Client: The target is copper resistance protein C from Pseudomonas syringae pv. tomato.

Target sequence: HPKLVSSTPAEGSEGAAPAKIELHFSENLVTQFSGAKLVMTAMPGMEHSPMAVKAAVSGGGDPKTMVITPASPLTAGTYKVDWRAVSSDTHPITGSVTFKVK

Starting antibody Fv: VH: EVQLVESGGGLVQPGGSLRLSCAASGFTLGVFWMNWVRQAPGKGLEWVGEIKGIFDGGTTHYAESVKGRFTISRDDSKNSLYLQMNSLKTEDTAVYYCARGIDPDGIYNNDDDENSPWGQGTTVTVSS VL: DIVMTQTPLSLSVTPGQPASISCKSSQSLRNKYNENELNWVLQKPGQSPQRLIYEGPYRASGVPDRFSGSGSGTDFTLKISRVEAEDVGVYYCMQSLELLTFGQGTKLEIK

A model of the two together, with the target as the first chain:
């Protein structure tokens, strides 16, 4: 089963708006079975229900990496990436990564 | 290139049966939700039923007008979708399309531009 | 079932002029991510349907930018900024939140 090994931005981090988000997994992914959704969960000073943020999801050249590229620069706030990873064992594993943009 | 091709249509008498096929190329059919949609002569589009993707339980749902008479299945080894139509009625006369759908709350790879393919259609005529 | 109501059902447009089609749903089309599960489909004469607009405002691949979708919740609009001869056909709104349902269709003709 694939595991999330690391991400940029890292879980719980706060920093500048990333041009792309990278998720690094323990195993090669089957790209067409794998995916992610980028959502905003808070603006500065105000939490809200998840709101989708337009982004493209692609492989990173490295078959263990999933890349999420926002369509527009991210504004200040709290973001979550909900992801699904499937490897050759065809068992889906899901998880999330949360980070803040200043 | 992502493509869907329907086949199996024809002329059948009321009460008869027919099996439609939808062959997919350029993507793994079983990952996606799939739909059958029909269009009676001179009428609009009507949803017939769906089958969910394998990671979403692979369950089926049908329009009330066909429930109990039509069955959707797929064969992942052939990358194909099927519509078994039994107890056919004259009002089932239509062009039948298969179309790729999506899970509205899904998080699988969504860099598809949602320009999901429709097949060319296959014609079913139910007439005595 | 979610009922989709389209207006107008027929539209005759001079080439180069704008066109607008309204679609209303019987309930909100927002999914859990607050995306609108509303699509626009075009069926040109003698052809199979093709999707023009998905998830609210997003154009499908290869769709000219003169087509735009707008609206949210229960009230949606397809606009064509300058109608061209190849735009003739029947336009359907289609909800994909809960199963699929279609509007009645809007036939676009050139006058």
């Amino acid at each position: 089963h694939p595991k999330l090994v690391s991400s940029t931005p890292a879980e719980g981090s706060e920093g500048a708006a990333p041009a792309k988000i990278e998720l690094h997994f323990s195993e090669n992914l089957v790209t067409q079975f794998s995916g992610a959704k980028l959502v905003m969960t808070a603006m500065p000073g105000m939490e809200h229900s998840p709101m989708a943020v337009k982004a493209a999801v692609s492989g990173g050249g490295d078959p263990k990496t999933m890349v999420i590229t926002p369509a527009s620069p991210l504004t200040a706030g709290t973001y979550k990436v909900d992801w699904r990873a499937v490897s050759s064992d065809t068992h889906p594993i899901t998880g999330s990564v949360t980070f803040k943009v200043k | 290139e992502v493509q869907l091709v329907e086949s199996g249509g024809g002329l059948v008498q009321p009460g008869g049966s027919l099996r439609l096929s939808c062959a997919a190329s350029g993507f793994t059919l079983g990952v996606f939700w799939m739909n059958w949609v029909r269009q009676a002569p001179g009428k609009g589009l009507e949803w017939v039923g769906e089958i969910k993707g394998i990671f979403d339980g692979g369950t089926t749902h049908y329009a009330e007008s066909v429930k109990g008479r039509f069955t959707i299945s797929r064969d992942d080894s052939k990358n194909s979708l099927y519509l078994q139509m039994n107890s056919l009625k004259t009002e089932d006369t239509a062009v039948y399309y298969c179309a790729r759908g999506i899970d509205p709350d899904g998080i699988y790879n969504n860099d598809d531009d949602e320009n999901s393919p429709w097949g060319q259609g296959t014609t079913v005529t139910v007439s005595s | 079932d979610i009922v989709m109501t389209q207006t107008p059902l027929s539209l005759s447009v001079t080439p180069g002029q704008p066109a607008s089609i309204s679609c209303k749903s019987s309930q909100s089309l927002r999914n859990k991510y607050n995306e609108n599960e509303l699509n626009w489909v075009l069926q040109k004469p003698g052809q199979s349907p093709q999707r023009l607009i998905y998830e609210g405002p997003y154009r499908a691949s290869g769709v000219p930018d003169r087509f735009s979708g707008s609206g949210s919740g229960t009230d949606f609009t397809l606009k064509i900024s300058r109608v061209e001869a190849e735009d003739v056909g029947v336009y359907y709104c289609m909800q994909s939140l809960e199963l699929l349902t279609f509007g009645q269709g809007t036939k676009l003709e050139i006058k």

Consultant: Every structure and binding outcome discussed here is computed, not measured.

Client: With each chain numbered sequentially, HC for heavy and LC for light, what does HC Asn109Leu + Asn110Ile + Asp111Asn do?

Consultant: It scores far above the start and becomes the template. In CDR-H3, HC Asn110 only grazes the target, whereas isoleucine lies against target Thr31, Ser34, Ser58 and Met66. HC 109 and 111 previously lack steady contacts; now the leucine meets target Phe33, and the backbones of HC 108, 110 and 111 hydrogen-bond to those of target Ala36, Ser34 and Val57, respectively. Nonpolar packing and backbone pairing probably work together, though no single replacement can take the credit.

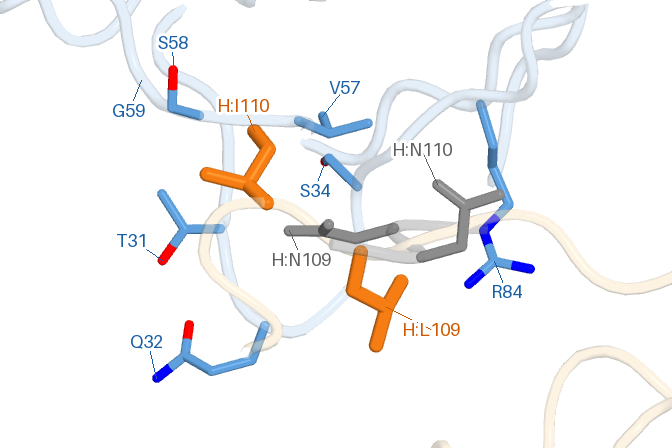
HC Asn109Leu + Asn110Ile, with old side chains in gray overlaid on the new pose, new ones in orange, and target residues including Thr31, Ser34 and Ser58 in blue. In every panel, a dashed line is a polar contact in that particular model; the text goes by what most predictions agree on, which may be fewer bonds.

Client: What about HC Val31Ser + HC Phe55Trp + LC Glu35Asp?

Consultant: It ranks level with the template, which stays. The serine adds a hydrogen bond to the target's Gln32 backbone, and the larger tryptophan reaches target Thr90. The shorter aspartate loses LC Glu35's salt bridge to target Lys37, so gains and losses may cancel.

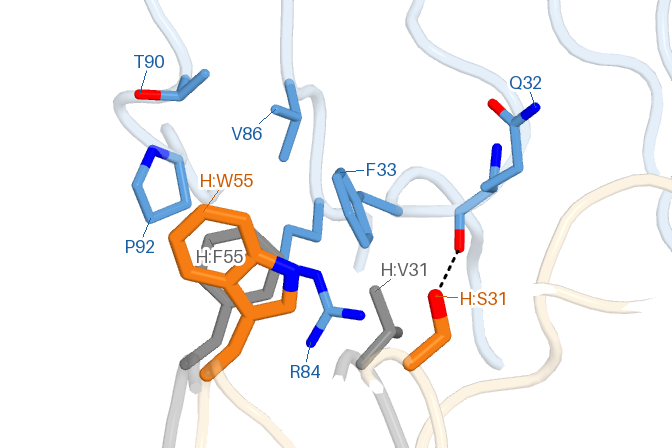
HC Val31Ser + Phe55Trp beside target Gln32, Phe33, Arg84 and Thr90.

Client: And HC Gly53Pro + Phe55Leu + Asn111Asp?

Consultant: This is predicted to be tolerated, without displacing the template. HC 53 has no stable contact either way. Leucine keeps the phenylalanine's contacts with target Phe33, Arg84 and Pro92 but misses Val86. HC 111 still bonds to target Val57, through backbone atoms that both side chains leave available.

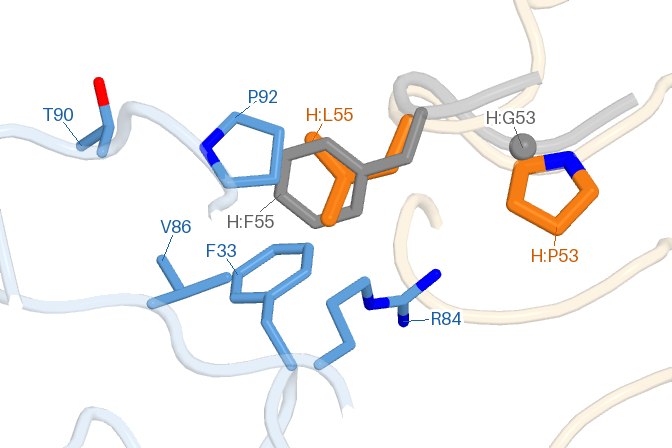
HC Gly53Pro + Phe55Leu with target Phe33, Arg84, Val86 and Pro92.

Client: How does HC Ile107Leu + LC Tyr58Arg fare?

Consultant: It scores about the same and is not kept. Leucine, an isomer of isoleucine, still covers target Gly35, Ala36 and Arg84, though not Lys37. The arginine gives up the tyrosine's contact with target Lys54, suggesting that contact is dispensable.

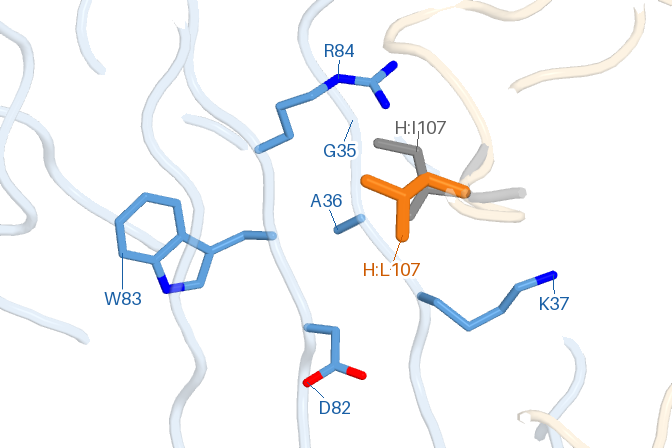
HC Ile107Leu near target Gly35, Ala36, Lys37 and Arg84.

Client: What comes of HC Gly30Ile + Val31Ala?

Consultant: The pair is predicted to strengthen binding and is carried into the template. In CDR-H1, isoleucine reaches target Phe33 where glycine has no lasting contact, and alanine touches that ring as valine does. Extra nonpolar cover for the ring is a plausible reason, but the replacements are not separated.

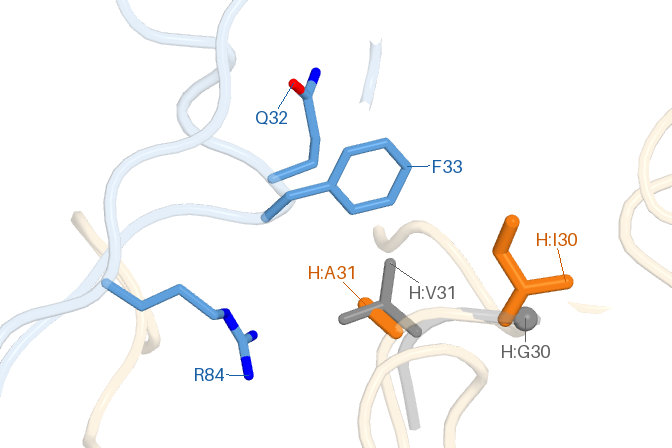
HC Gly30Ile + Val31Ala with target Gln32, Phe33 and Arg84.

Client: And HC Phe55Leu + HC Ile107Leu + LC Glu37Leu?

Consultant: It ranks alongside the new template, which stands. HC Leu55 loses target Val86, HC Leu107 keeps the isoleucine's partners, and neither residue at LC 37 engages the target. HC Ile54 now touches target Phe33, perhaps compensating.

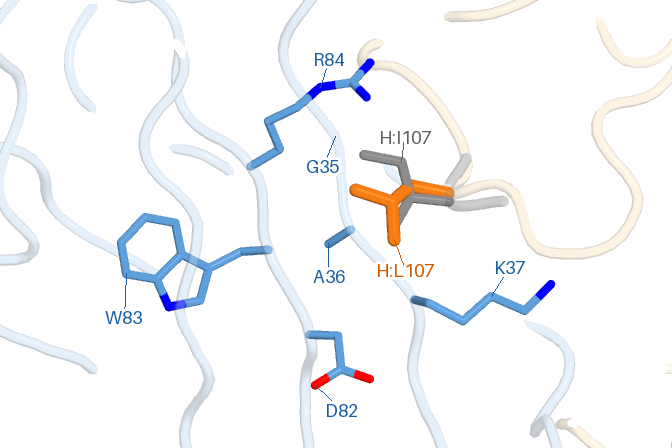
HC Ile107Leu among target Gly35, Ala36, Lys37 and Arg84.

Client: What about HC Phe55Leu + Ile107Leu + Ile110Asn?

Consultant: That design is predicted to bind far more weakly. Asparagine hydrogen-bonds to target Thr31 but loses the isoleucine's packing and its backbone bond to target Ser34. The leucines also shed contacts, but both appear in the preceding, tolerated design, so a polar residue at HC 110 is the likeliest main cause.

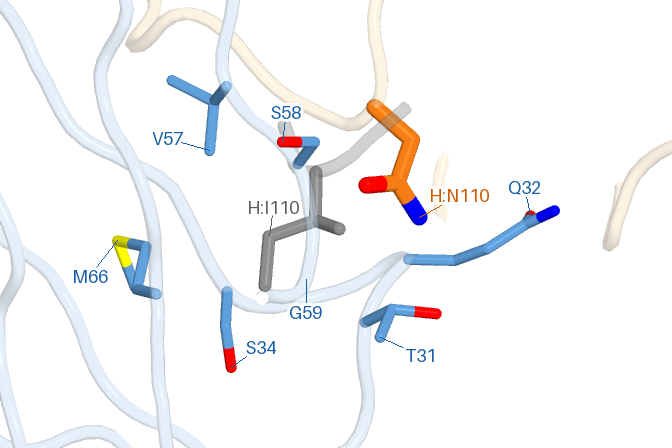
HC Ile110Asn facing target Thr31, Ser34, Ser58 and Met66.

Client: How does HC Tyr108Phe + LC Tyr58Trp compare?

Consultant: It scores below the template. HC 108 keeps its backbone bond to target Ala36 but no longer rests against target Lys37. Tryptophan meets target Lys54 just as tyrosine does. These contacts do not show which replacement is responsible.

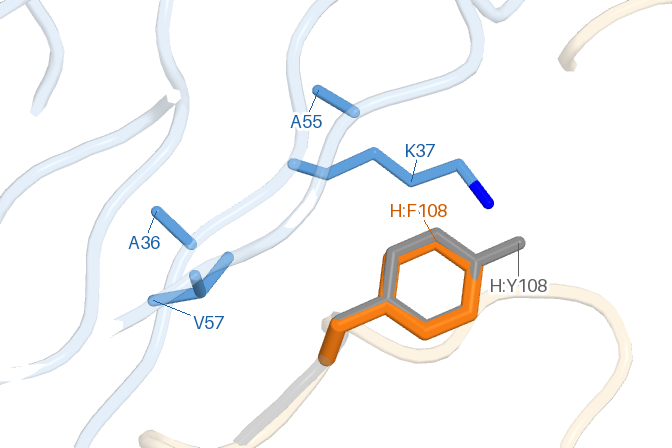
HC Tyr108Phe beside target Ala36, Lys37, Ala55 and Val57.

Client: And HC Ala31Leu + LC Lys32Phe?

Consultant: Predicted binding is about unchanged, so the template holds. Leucine takes over alanine's contact with target Phe33, and phenylalanine settles on target Pro50, which lysine only brushes. Meanwhile HC Thr28 and Ile30 leave target Phe33 and HC Phe32 joins it, apparently an even exchange overall.

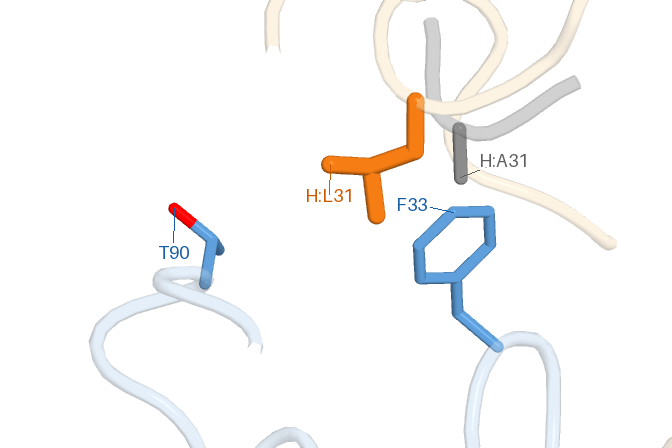
HC Ala31Leu near target Phe33 and Thr90, with the old binder overlaid on the new pose.

Client: What does HC Tyr108Phe + LC Tyr58Gln do?

Consultant: It scores on a par with the template and is not adopted. The backbone bond to target Ala36 persists. Glutamine hydrogen-bonds to target Lys54 in place of ring packing, while LC Tyr54 loses its own bond to that lysine. Since HC Phe108 is tolerated here, its earlier drop may reflect LC Trp58 or that combination.

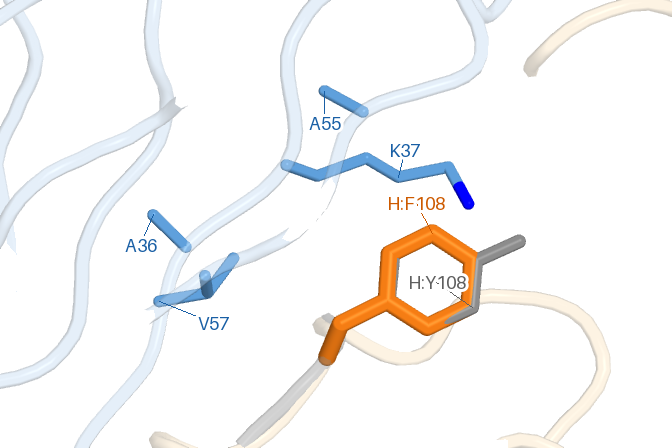
HC Tyr108Phe with target Ala36, Lys37, Ala55 and Val57.

Client: And HC Phe55Leu + Ile107Leu + Glu114Asp?

Consultant: The set is predicted to be tolerated, with no gain to carry forward. HC Leu55 loses target Val86 and Pro92, while HC Leu107 retains the isoleucine's contacts. Though shorter than glutamate, aspartate preserves the salt bridge to target Lys54.

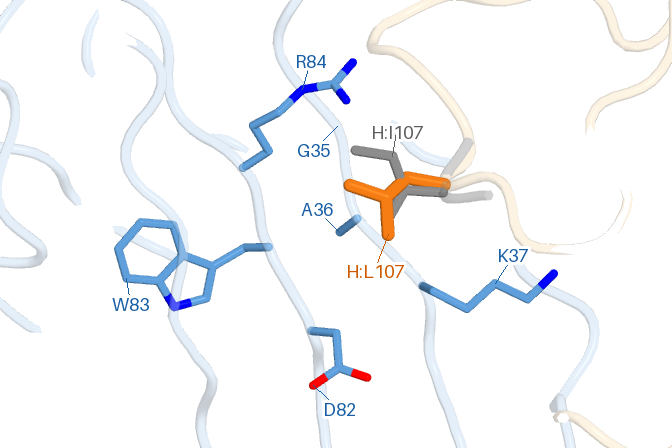
HC Ile107Leu alongside target Gly35, Ala36, Lys37 and Arg84.

Client: Where does HC Phe55Leu + Ile110Phe land?

Consultant: It ranks lower than the template. Phenylalanine keeps the isoleucine's neighbors and also reaches target Leu29, Val57 and Gly59, but the backbone bond to target Ser34 disappears. HC Leu55 loses target Val86, as it does in tolerated designs. The bulky ring at HC 110 may therefore gain surface at the expense of backbone pairing.

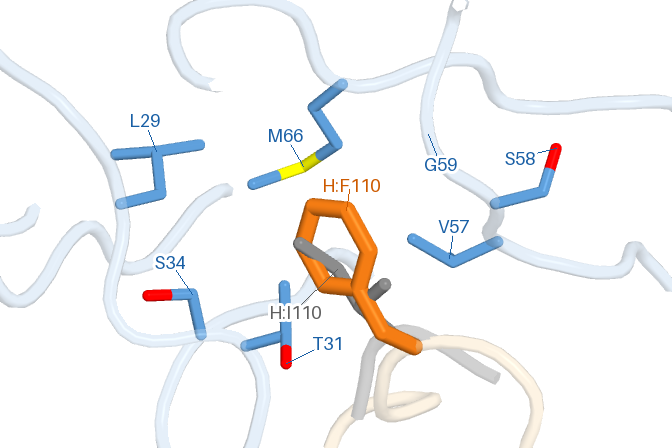
HC Ile110Phe among target Leu29, Thr31, Ser34, Val57 and Met66.

Client: What about HC Phe55Gln + Gly106Arg + Ile110Ser?

Consultant: This is predicted to be severely damaging. Serine hydrogen-bonds to the target backbone at Thr31 and Ser34 but supplies none of the isoleucine's packing. Glutamine stays with target Arg84 while abandoning Phe33, Val86 and Pro92, and HC 106 remains a glancing contact. Lost nonpolar packing at both sites probably outweighs the new hydrogen bonds.

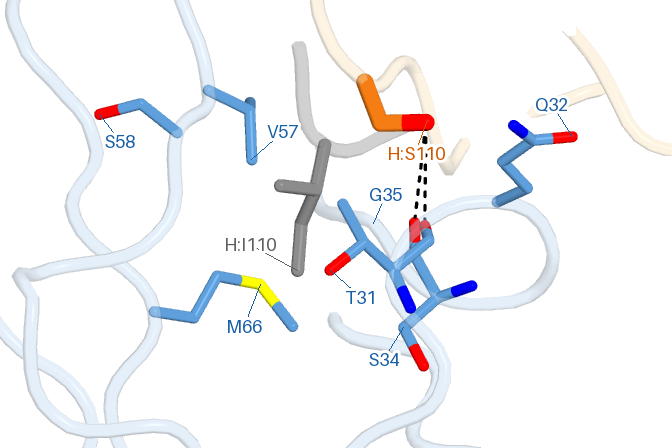
HC Ile110Ser near target Thr31, Ser34, Ser58 and Met66.

Client: And HC Ile110Asn + HC Asn111Asp + LC Asn34Ser?

Consultant: It scores far below the template. HC Asn110 touches target Thr31 and Ser58 but not Met66, and the backbone bonds to target Ser34 and Val57 both vanish. LC 34 goes from skimming the target to bonding with its Pro50 backbone, without rescuing the design. As HC Asp111 is tolerated earlier, suspicion again falls on HC 110.

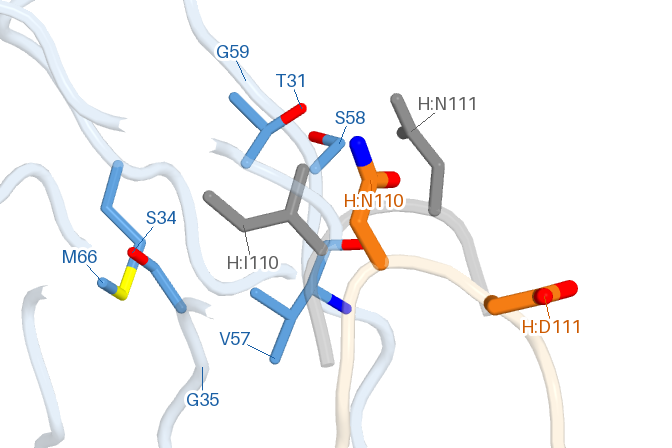
HC Ile110Asn + Asn111Asp with target Thr31, Ser34, Val57 and Ser58.

Client: How does HC Leu29Ile + Phe55Leu + Ile107Leu do?

Consultant: It is predicted to weaken binding. HC 29 has no steady contact before or after, and HC 107 keeps its partners. HC Leu55 retains only target Phe33, from which HC Thr28 and Ile30 withdraw. This thinner packing may matter more than a new salt bridge between HC Asp103 and target Arg84.

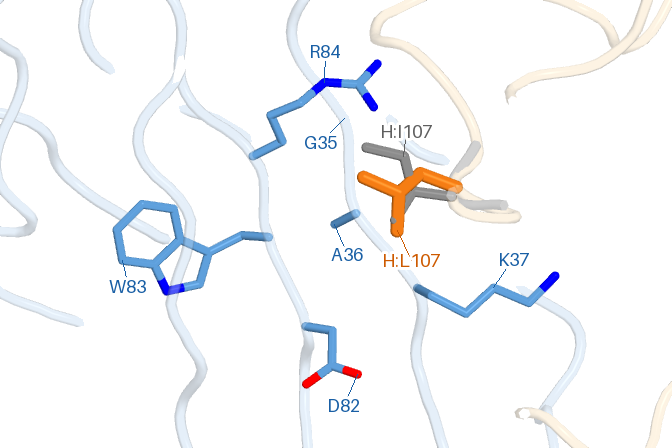
HC Ile107Leu beside target Gly35, Ala36, Lys37 and Arg84.

Client: And HC Phe55Leu + Ile107Leu by themselves?

Consultant: The pair ranks lower than the template. HC 107 holds its contacts, but HC 55 loses target Arg84, Val86 and Pro92, and HC Thr28, Ile30 and Leu109 leave target Phe33. Looser packing there may be the cost. The contacts do not explain why adding LC Glu37Leu or HC Glu114Asp makes the same pair tolerable.

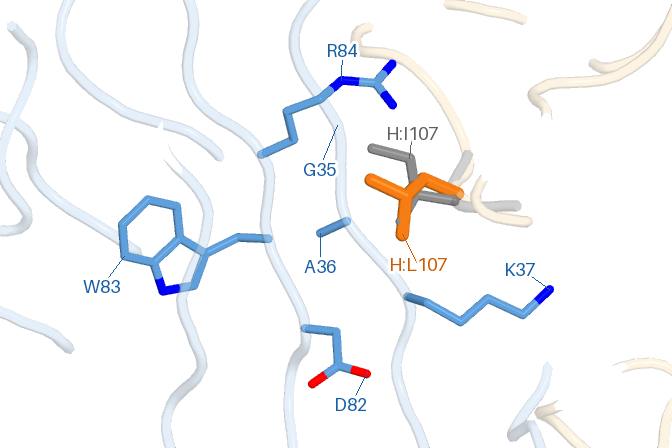
HC Ile107Leu with target Gly35, Ala36, Lys37 and Arg84.

Client: What about HC Phe55Leu + HC Leu109Arg + LC Asn34Ser?

Consultant: It scores slightly above the template and replaces it. Arginine trades leucine's contact with target Phe33 for a hydrogen bond to the target's Gln32 backbone, although it sits near the likewise positive target Arg84. HC Leu55 loses only target Val86, and LC 34 remains peripheral. HC Thr28 also gains hydrogen bonds to target Gln32, so bonding there may explain the small gain, though no replacement is isolated.

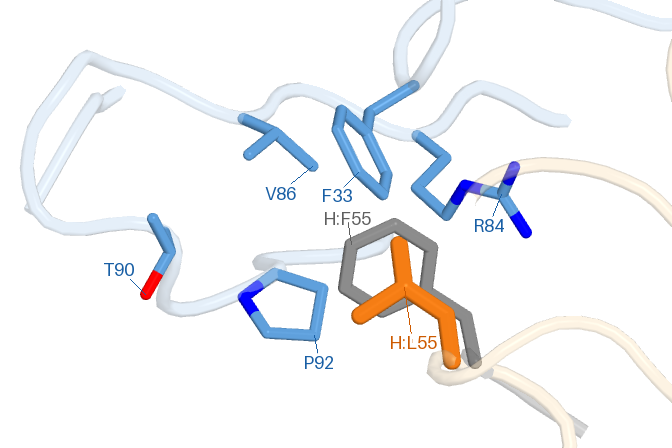
HC Phe55Leu near target Phe33, Arg84, Val86 and Pro92.

Client: Which design ranks highest overall?

Consultant: That one, which is predicted to bind far more tightly than the start, with a confidently modelled interface. Relative to the start it carries HC Gly30Ile + Val31Ala + Phe55Leu + Asn109Arg + Asn110Ile + Asp111Asn, together with LC Asn34Ser.

Its sequence: VH: EVQLVESGGGLVQPGGSLRLSCAASGFTLIAFWMNWVRQAPGKGLEWVGEIKGILDGGTTHYAESVKGRFTISRDDSKNSLYLQMNSLKTEDTAVYYCARGIDPDGIYRINDDENSPWGQGTTVTVSS VL: DIVMTQTPLSLSVTPGQPASISCKSSQSLRNKYSENELNWVLQKPGQSPQRLIYEGPYRASGVPDRFSGSGSGTDFTLKISRVEAEDVGVYYCMQSLELLTFGQGTKLEIK

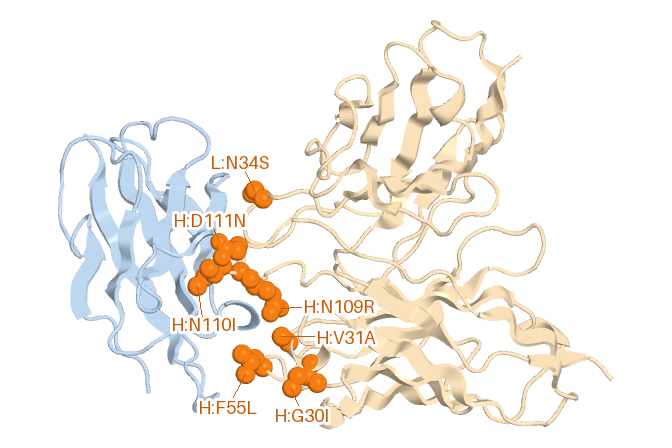
The whole final complex, with the target in pale blue, the binder in pale orange and side chains that differ from the start as orange spheres.

Client: So what does this target want from a binder?

Consultant: The predictions favor a CDR-H3 whose backbone pairs with target Ala36, Ser34 and Val57 through HC 108, 110 and 111. The clearest side-chain preference is a medium-sized aliphatic group at HC 110, where isoleucine fits against target Thr31, Ser58 and Met66. Every design replacing it with asparagine or serine ranks far lower, and the one with phenylalanine ranks lower.

They also favor nonpolar side chains around target Phe33, from HC 30, 31, 54 and 55, with HC 55 reaching target Arg84 as well. HC 109 accepts leucine or arginine. The best design retains HC Ile107 against target Gly35, Ala36 and Arg84, LC Tyr33 and the acidic LC Glu35 at target Lys37, and LC Tyr54 and Tyr58 at target Lys54, though these are not shown to be essential.

The predictions argue against polar or bulky aromatic residues at HC 110, against pairing HC Phe108 with LC Trp58, and against placing leucine at both HC 55 and 107, which is neutral at best.